# Variants of a nanobody against an SCP2 domain-containing protein

The target is an SCP2 domain-containing protein from the TACK group of archaea. Residues are numbered sequentially along each chain.

Target sequence: MSSFEALDGIVKKVQSNPGLLQEFRKFSGKIFQFSLKEGDAFHLSIGPDGTPMLERGNHQSPSATITASDSALVDILTGKADAVQSFFMGKVKVSGDLMSVQGLVNLLKKIR

Starting nanobody, the first parent: QVKLQQSGGGLVQPGGSLRLSCAASESISGLYAVGWYRQAPGNQRELVATIFDDGGTHYADSVKGRFTISRDNAKNTVYLQMNNLEPGDTAVYYCNLKALDPSGTYKIYWGQGTQVTVSS

Folding the sequences together gives this model.
């Protein structure tokens, strides 16, 4: 299972759950770029109503860029590894809006 | 602004022990990690051990079972106990604080380094 597939599963859960959509509205307009050391890049865009959209490729102007190996992201998204500890250890690098990335991580932990 | 005061280090024979200390000038609120890095001449700086705000620890494979990282919260001090030292442990050791406060402000602080020499 790739990190894209893991995140896509979470995105679909959010799209089908009105309560989770409302939680995502705090990220309205944010774009989270994922830059993988191996594998294709992808980005998560949050619409005006909180709807998350996952697309392959690079966005021209992301709010934040998350750089990691595919396996490090899978471990975080599946709960095998802690995102903040992975960040402190350098397994995940973040540029741009770190506050929004922290908020996203906290919300994803609730969803699992 | 946080300052990191390092102490300990020195010269020791193979098989010996040393304890390094890293004292922060103030307590750290929020999420943080304190790590020990080392750098031998001609090598890149490498992470040796980390202790997180929740007490979790991580060690490089090369030091597992020999080094122990610990924290004294009352003194805002982190220790690295180094046992069974080998010549390959010879390096300058740096403590490092990575702190992420609740407002999302992220800061990195480095100690000045201390030499550890294990004579063969």
């Amino acid at each position: 299972m790739s990190s894209f597939e893991a995140l896509d599963g979470i995105v679909k859960k959010v799209q089908s759950n009105p309560g989770l959509l409302q939680e995502f509205r705090k990220f309205s307009g944010k774009i989270f770029q994922f830059s993988l050391k191996e594998g294709d890049a992808f980005h998560l865009s949050i619409g005006p109503d909180g709807t998350p959209m996952l697309e392959r490729g690079n966005h021209q102007s992301p709010s934040a860029t998350i750089t990691a190996s595919d396996s490090a992201l899978v471990d975080i998204l599946t709960g095998k590894a802690d995102a903040v500890q992975s960040f402190f250890m350098g397994k995940v690098k973040v540029s741009g809006d770190l506050m929004s990335v922290q908020g996203l991580v906290n919300l994803l932990k609730k969803i699992r | 602004q946080v300052k990191l005061q390092q102490s300990g280090g020195g010269l020791v024979q193979p098989g010996g022990s040393l304890r390094l200390s890293c004292a922060a000038s103030e307590s750290i609120s929020g999420l943080y990690a304190v790590g020990w890095y080392r750098q031998a001449p001609g090598n890149q700086r490498e992470l040796v051990a980390t202790i997180f705000d929740d007490g979790g620890t991580h060690y490089a494979d090369s030091v597992k079972g020999r080094f122990t990282i610990s924290r004294d919260n009352a003194k805002n001090t982190v220790y690295l106990q180094m046992n069974n030292l080998e010549p390959g442990d010879t390096a300058v050791y740096y403590c490092n604080l990575k702190a992420l406060d609740p407002s999302g402000t992220y800061k990195i602080y480095w100690g000045q380094g201390t030499q550890v020499t294990v004579s063969s």

Every structure described here, and every change in binding, is a computed prediction and not a laboratory measurement.

## Leu100 to Tyr with Tyr106 to Ile

Both mutations fall in CDR3. In the parent, Leu100 lies against the target's Phe88 and Gln102, while Tyr106 covers the target's Phe87, Phe88 and Leu98. Binding to the target under this pair is predicted to be severely impaired, and the parent is kept. The model no longer places either new side chain reliably. One plausible reason is that position 106 loses its aromatic ring beside two target phenylalanines.

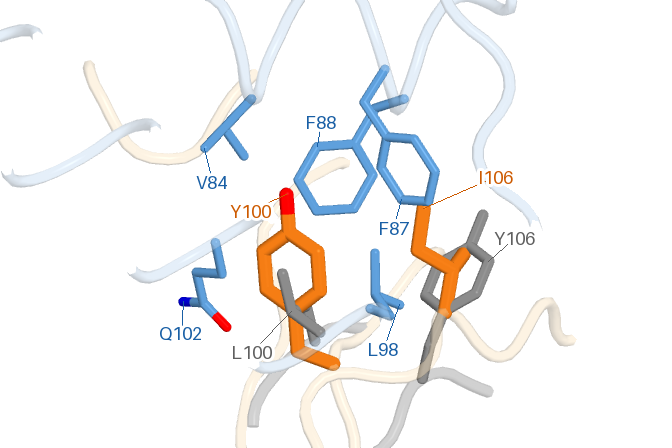
Leu100 to Tyr and Tyr106 to Ile laid onto the parent's pose, with the old side chains gray, the new ones orange and the target's Val84, Phe87, Phe88, Leu98 and Gln102 blue. These views use one predicted model apiece and draw its polar contacts as dashes; the discussion ignores those that don't recur across predictions.

## Leu31 to Phe with Ser103 to Leu

Leu31, in CDR1, packs against the target's Val84 and Phe88. Ser103, in CDR3, only grazes the target's Met99. The pair is predicted to be a large loss for binding, so the parent stands. No trustworthy placement emerges for Phe31 or Leu103. Both new side chains are bulkier, and the added size may fit poorly, although the two effects cannot be separated.

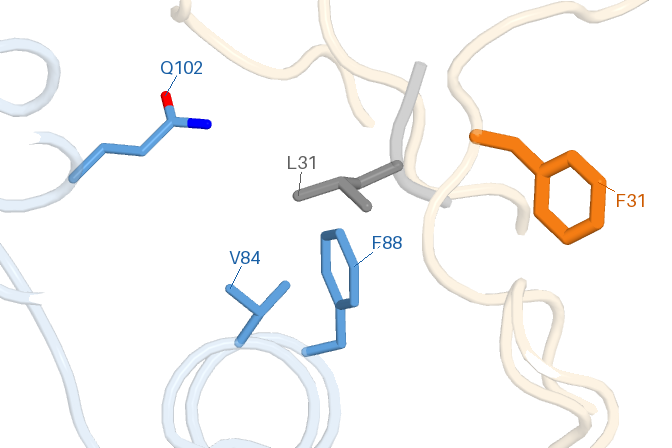
Leu31 to Phe laid onto the parent's pose, beside the target's Val84, Phe88 and Gln102.

## Lys98 to Val with Gly104 to Ser

Lys98 of CDR3 rests on the target's Phe88, presumably through the carbon chain below its charge. Gly104, in the same loop, makes slight contact with the target's Leu98, Met99 and Gln102. Once both mutations are made, the interaction with the target is predicted to be badly undermined, and the parent remains in place. The variant's contacts cannot be assigned with confidence. Valine is shorter than lysine and may cover less of Phe88.

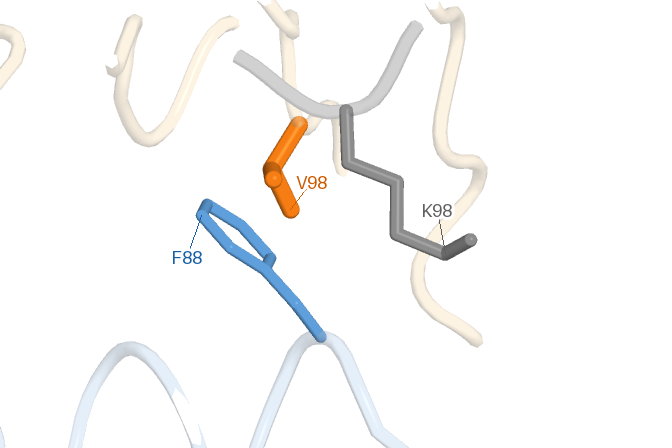
Lys98 to Val beside the target's Phe88.

## Tyr32 to Asn, His58 to Asn and Tyr106 to Glu

Tyr32 of CDR1 lightly touches the target's Phe88, His58 of CDR2 packs on the target's Met89, and Tyr106 covers the target's Phe87, Phe88 and Leu98. Binding to the target under these three mutations is predicted to be severely impaired; the parent is unchanged. The modelled interface is too uncertain to read. At position 106, a negative charge replaces an aromatic ring on a greasy surface, a probable but unisolated cause.

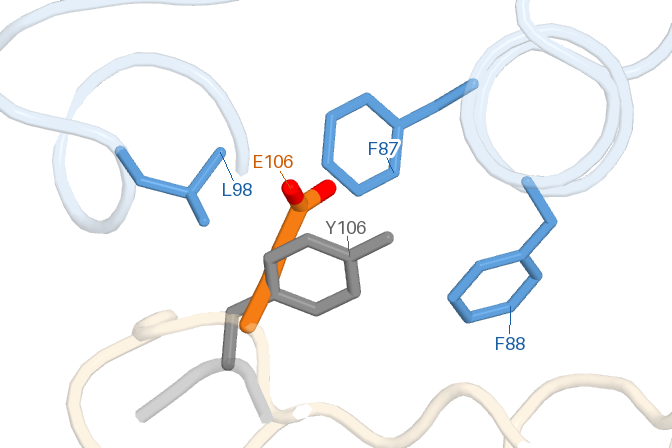
Tyr106 to Glu laid onto the parent's pose, beside the target's Phe87, Phe88 and Leu98.

## Leu100 to Ser, Asp101 to Asn and Ser103 to Gly

All three positions are in CDR3. Leu100 packs on the target's Phe88 and Gln102, Asp101 brushes the target's Gln102, and Ser103 skims the target's Met99. The triple mutation is predicted to be a large loss for binding, and the parent carries on. None of the new residues has a dependable position. Serine is small and polar where leucine is oily, which probably weakens the contact with Phe88.

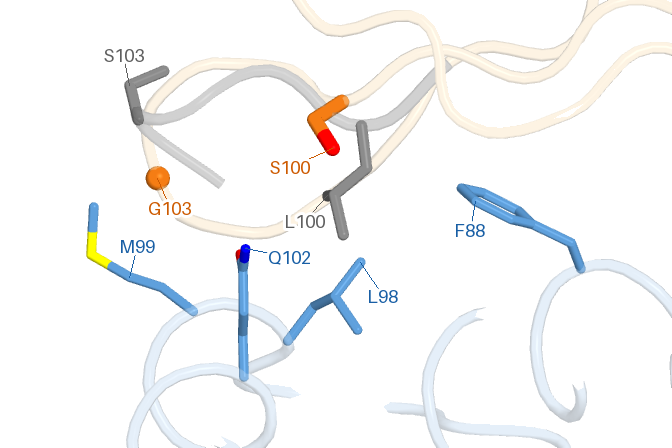
Leu100 to Ser and Ser103 to Gly laid onto the parent's pose, beside the target's Phe88, Leu98, Met99 and Gln102.

## Leu31 to Lys, His58 to Asn and Tyr106 to Pro

Here Leu31 gives up its packing on the target's Val84 and Phe88, His58 its packing on Met89, and Tyr106 its cover over Phe87, Phe88 and Leu98. Once these mutations are made, the interaction with the target is predicted to be badly undermined, and the parent is retained. The new contacts remain unresolved. Proline has no aromatic ring to set against the target's phenylalanines, though any of the three changes could contribute.

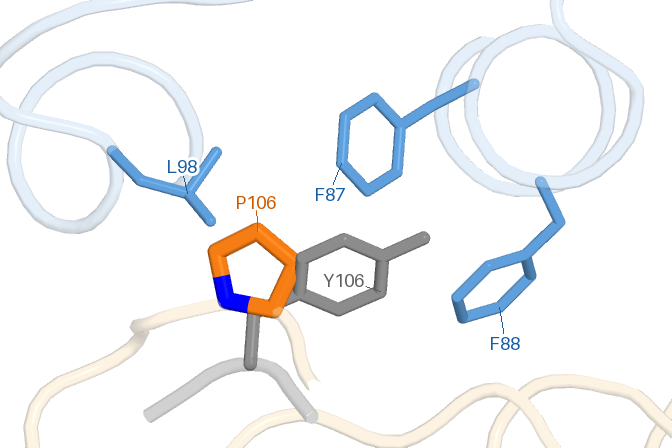
Tyr106 to Pro laid onto the parent's pose, beside the target's Phe87, Phe88 and Leu98.

## Leu100 to Trp with Ser103 to Ile

Leu100 sits on the target's Phe88 and Gln102, and Ser103 barely reaches the target's Met99. Binding to the target under this pair is predicted to be severely impaired, leaving the parent as it was. Neither replacement settles into a reliable pose. Tryptophan is much larger than leucine and may be too big for the space, but the isoleucine could be equally at fault.

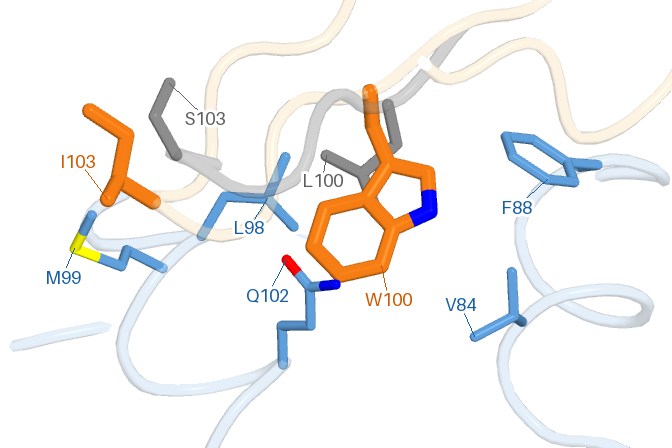
Leu100 to Trp and Ser103 to Ile laid onto the parent's pose, beside the target's Val84, Phe88, Leu98, Met99 and Gln102.

## Tyr32 to Phe with Tyr106 to Val

Tyr32 touches the target's Phe88 only lightly; Tyr106 spans the target's Phe87, Phe88 and Leu98. The pair is predicted to be a large loss for binding, and the parent is carried forward. The model gives no firm contacts for the variant. Phe32 differs from tyrosine only by a hydroxyl, so the missing ring at position 106 is the likelier cause.

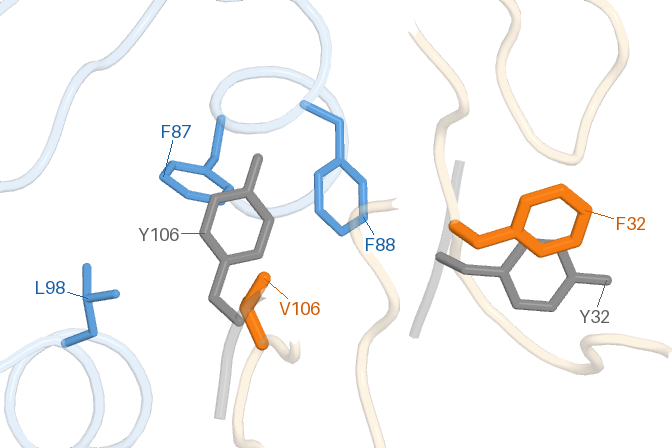
Tyr32 to Phe and Tyr106 to Val, beside the target's Phe87, Phe88 and Leu98.

## Tyr32 to Asp with Asp101 to Ser

Both parent residues make only slight contacts, Tyr32 with the target's Phe88 and Asp101 with the target's Gln102. Once the pair is mutated, the interaction with the target is predicted to be badly undermined, so the parent stays. The placement of the new residues is unclear. Asp32 puts a charge near the nonpolar Phe88, which may be unfavorable.

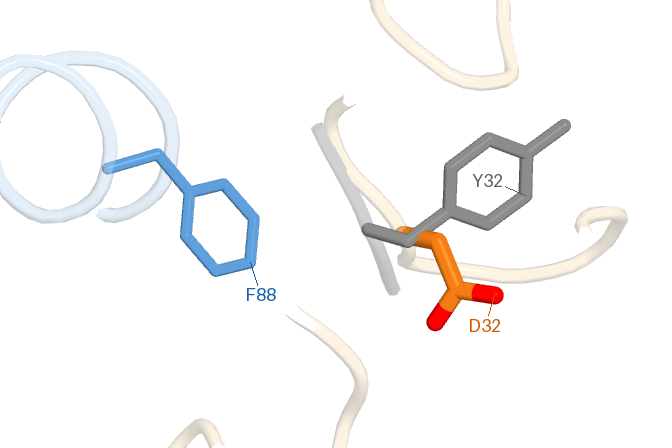
Tyr32 to Asp laid onto the parent's pose, beside the target's Phe88.

## Leu31 to Arg, Ala99 to Ile and Lys107 to Tyr

Leu31 packs on the target's Val84 and Phe88, whereas Ala99 and Lys107, both in CDR3, have no steady contact with the target. Binding to the target under these three mutations is predicted to be greatly improved, and this variant becomes the parent. Arg31 keeps the packing on Val84 and Phe88 and adds a salt bridge to the target's Asp82. Ile99 just touches Phe88; Tyr107 still contacts nothing steadily. Elsewhere, Leu100 gains packing on Val84, and the backbones of Asp101 and Gly104 hydrogen-bond to the target's Gln102, while Tyr106 gives up Leu98. The opposite charges of Arg31 and Asp82 offer a likely reason, though the mutations are not tested apart.

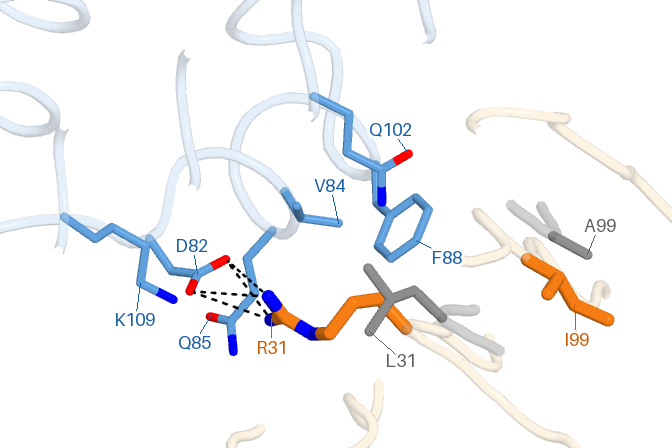
Leu31 to Arg and Ala99 to Ile, beside the target's Asp82, Val84, Gln85, Phe88, Gln102 and Lys109.

## Phe52 to Trp with Gly104 to Gln

Phe52 of CDR2 packs on the target's Gln85, Phe88 and Met89, and the backbone of Gly104 hydrogen-bonds to the target's Gln102. The pair is predicted to be a large loss for binding, and the new parent holds its place. The variant's interface is not modelled with confidence. Both replacements are larger than the residues they displace, and crowding is a possible reason.

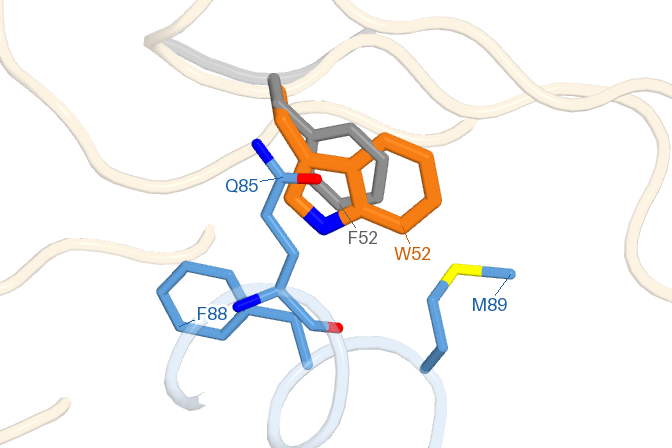
Phe52 to Trp laid onto the parent's pose, beside the target's Gln85, Phe88 and Met89.

## Asp54 to Ser, Lys98 to Glu and Ser103 to Val

Asp54 of CDR2 hydrogen-bonds to the target's Gln85, Lys98 packs on the target's Phe88, and Ser103 lightly touches the target's Met99 and Gln102. Once these mutations are made, the interaction with the target is predicted to be badly undermined; the parent persists. Where the new side chains go is uncertain. Glu98 reverses the charge and is shorter than lysine, so it may cover Phe88 less well.

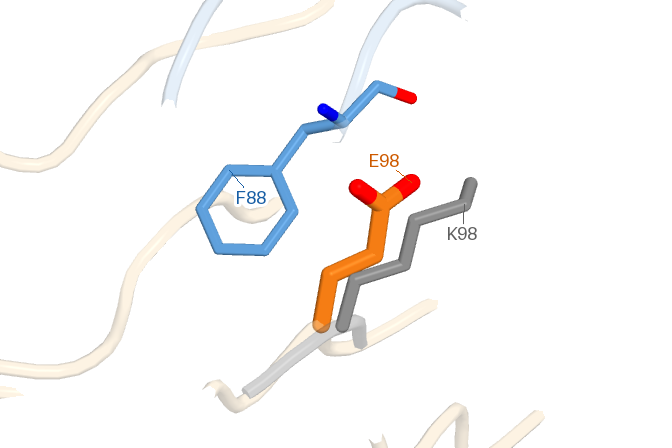
Lys98 to Glu laid onto the parent's pose, beside the target's Phe88.

## Pro102 to Thr with Gly104 to Leu

Pro102 grazes the target's Gln102, to which the backbone of Gly104 hydrogen-bonds. Binding to the target under this pair is predicted to be impaired, clearly though not drastically, and the parent is kept. This time the contacts can be read. Leu104 packs on the target's Met99 and Gln102, but the backbone hydrogen bonds from positions 101 and 104 disappear, as do Leu100's packing on Leu98 and the touch from position 102. The new nonpolar contact apparently does not repay those losses.

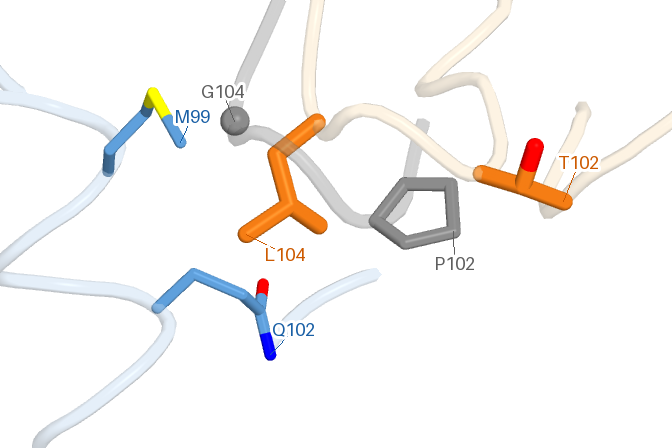
Pro102 to Thr and Gly104 to Leu, beside the target's Met99 and Gln102.

## Lys98 to Phe with Tyr106 to Met

Lys98 packs on the target's Phe88, and Tyr106 on the target's Phe87 and Phe88. The pair is predicted to be a large loss for binding, and the parent remains. No secure pose is available. Met106 is oily but not aromatic, which suggests that greasiness alone may not replace the tyrosine, with the caveat that Phe98 changes too.

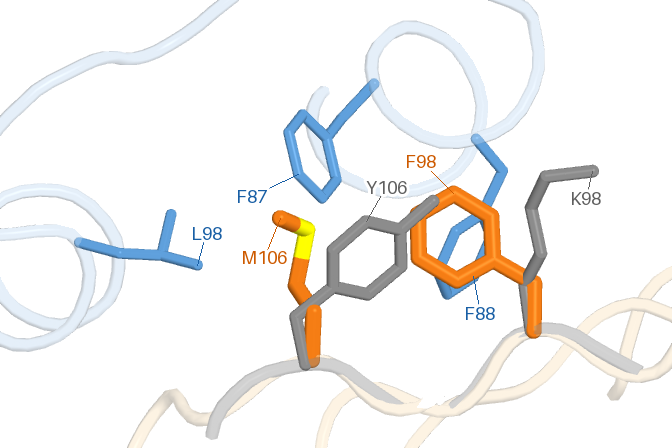
Lys98 to Phe and Tyr106 to Met laid onto the parent's pose, beside the target's Phe87, Phe88 and Leu98.

## Thr50 to Val, Leu100 to Pro and Gly104 to Leu

Thr50 of CDR2 packs on the target's Met89. Leu100 packs on the target's Val84, Phe88, Leu98 and Gln102, and the backbone of Gly104 hydrogen-bonds to that same Gln102. Once all three are mutated, the interaction with the target is predicted to be badly undermined, and the parent is retained. The resulting contacts are not reliable. Proline is smaller and more rigid than leucine, a likely handicap at so central a position.

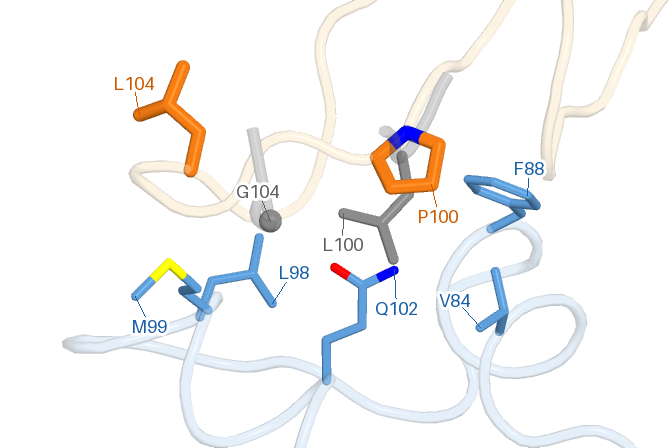
Leu100 to Pro and Gly104 to Leu laid onto the parent's pose, beside the target's Val84, Phe88, Leu98, Met99 and Gln102.

## Arg31 to Val, Phe52 to Met and Ile99 to Leu

Arg31 forms the salt bridge with the target's Asp82 and packs on Val84 and Phe88. Phe52 covers the target's Gln85, Phe88 and Met89, and Ile99 lightly touches Phe88. Binding to the target under these mutations is predicted to be severely impaired, so the parent continues. The model cannot settle the new contacts. Val31 has no charge to pair with Asp82, which probably matters, as may the ring lost at position 52.

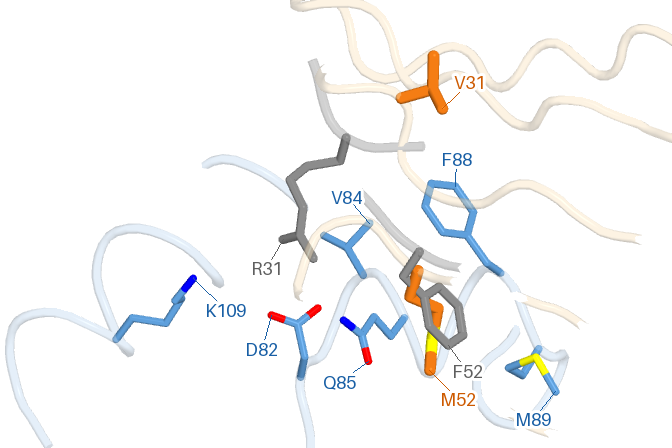
Arg31 to Val and Phe52 to Met laid onto the parent's pose, beside the target's Asp82, Val84, Gln85, Phe88, Met89 and Lys109.

## Arg31 to Phe, Phe52 to Gln and Ser103 to Ile

Arg31 and Phe52 hold the contacts just described, and Ser103 barely meets the target's Met99 and Gln102. The triple mutation is predicted to be a large loss for binding, and the parent is unchanged. The new side chains lack a credible placement. Phe31 cannot form a salt bridge, and Gln52 is polar where the ring met Phe88 and Met89; either could explain the result.

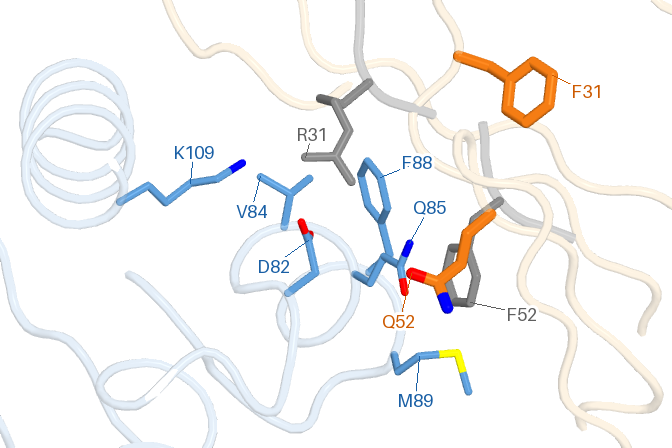
Arg31 to Phe and Phe52 to Gln laid onto the parent's pose, beside the target's Asp82, Val84, Gln85, Phe88, Met89 and Lys109.

## Phe52 to Tyr with Leu100 to Phe

Phe52 packs on the target's Gln85, Phe88 and Met89, and Leu100 on the target's Val84, Phe88, Leu98 and Gln102. Once both mutations are made, the interaction with the target is predicted to be badly undermined, and the parent stays. Yet Tyr52 keeps all its predecessor's contacts, Phe100 adds Phe87, and Tyr106 regains Leu98. Against this, Arg31 no longer packs on Phe88, and Leu47 and Thr50 both leave Met89. The bulkier side chains may disturb their neighbors, but the contacts do not fully explain so large a drop.

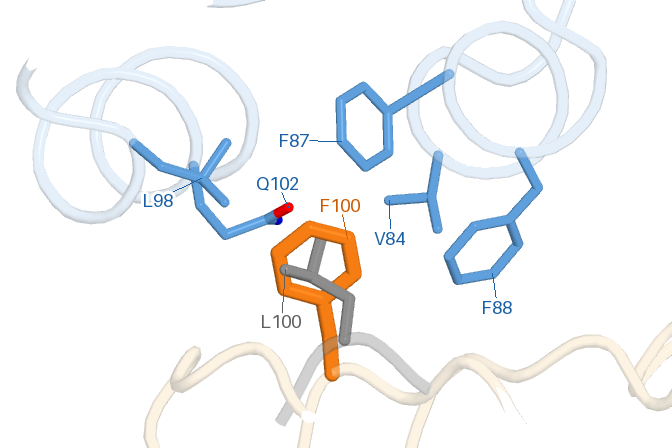
Leu100 to Phe, beside the target's Val84, Phe87, Phe88, Leu98 and Gln102.

## Pro102 to Lys with Ser103 to Asn

Pro102 grazes the target's Gln102, while Ser103 lightly touches the target's Met99 and Gln102. Binding to the target under this pair is predicted to be improved, a plain gain, and the variant becomes the parent. Lys102 still only grazes Gln102, and Asn103 keeps just the touch on Met99. These contacts do not account for the gain. Both new side chains are polar, which may suit the edge of the interface.

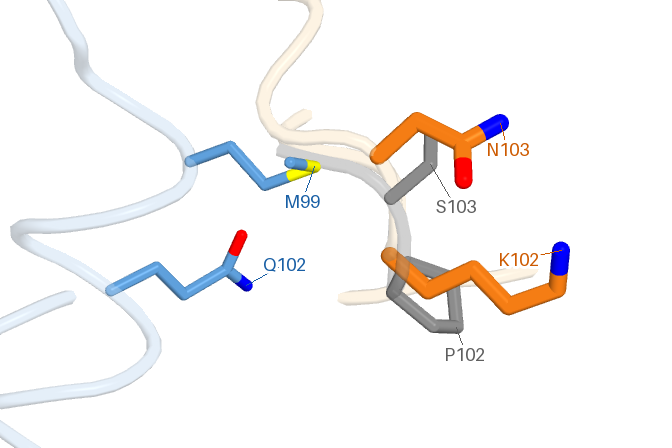
Pro102 to Lys and Ser103 to Asn, beside the target's Met99 and Gln102.

## The final design

The best design overall is this last parent, carrying Arg31, Ile99, Lys102, Asn103 and Tyr107. It is predicted to bind far better than the starting nanobody.

Final nanobody: QVKLQQSGGGLVQPGGSLRLSCAASESISGRYAVGWYRQAPGNQRELVATIFDDGGTHYADSVKGRFTISRDNAKNTVYLQMNNLEPGDTAVYYCNLKILDKNGTYYIYWGQGTQVTVSS

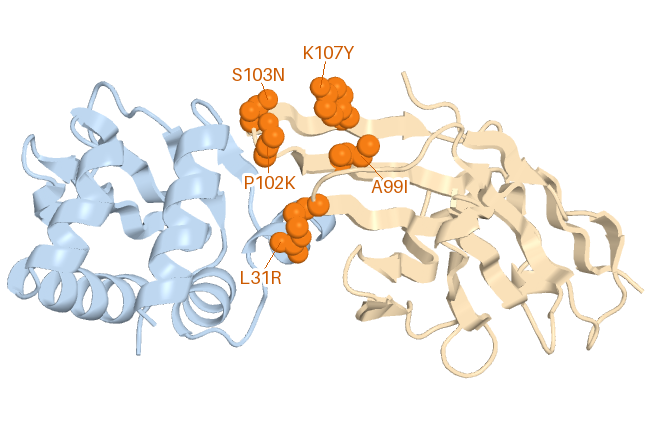
The whole final complex, with the target pale blue, the binder pale orange and the side chains that differ from the start shown as orange spheres.

## What this target wants from a binder

The predictions favor a mostly nonpolar contact centered on the target's Phe88, with polar anchors around it. Binder positions 52, 100 and 106 carry much of that contact. Phenylalanine at 52, leucine at 100 and tyrosine at 106 are the favored side chains: every replacement tried there, whether larger, smaller or polar, belongs to a losing variant. Since other mutations always accompany them, the cost of each remains uncertain.

At position 31, the predictions favor arginine, which can pair with the target's Asp82 while still packing on Val84 and Phe88. Lysine there appears only in a losing variant with two other changes, so positive charge alone is not shown to suffice. The target's Lys109 also lies close by, a like charge that may temper the benefit.

Lys98 over Phe88, Asp54 bonded to Gln85, and Thr50 and His58 against Met89 are best left alone, as is Tyr32, despite its light contact. Gly104 also merits caution: serine, glutamine and leucine all accompany losses, and leucine costs the backbone hydrogen bond to Gln102 where its contacts can be read.

At the rim, lysine at 102 with asparagine at 103 is favored as a pair, while leucine, isoleucine and valine at 103 occur only in losing variants. The general advice is to preserve the snug nonpolar center, match the charge of Asp82, and avoid adding bulk or misplaced charge around Phe88.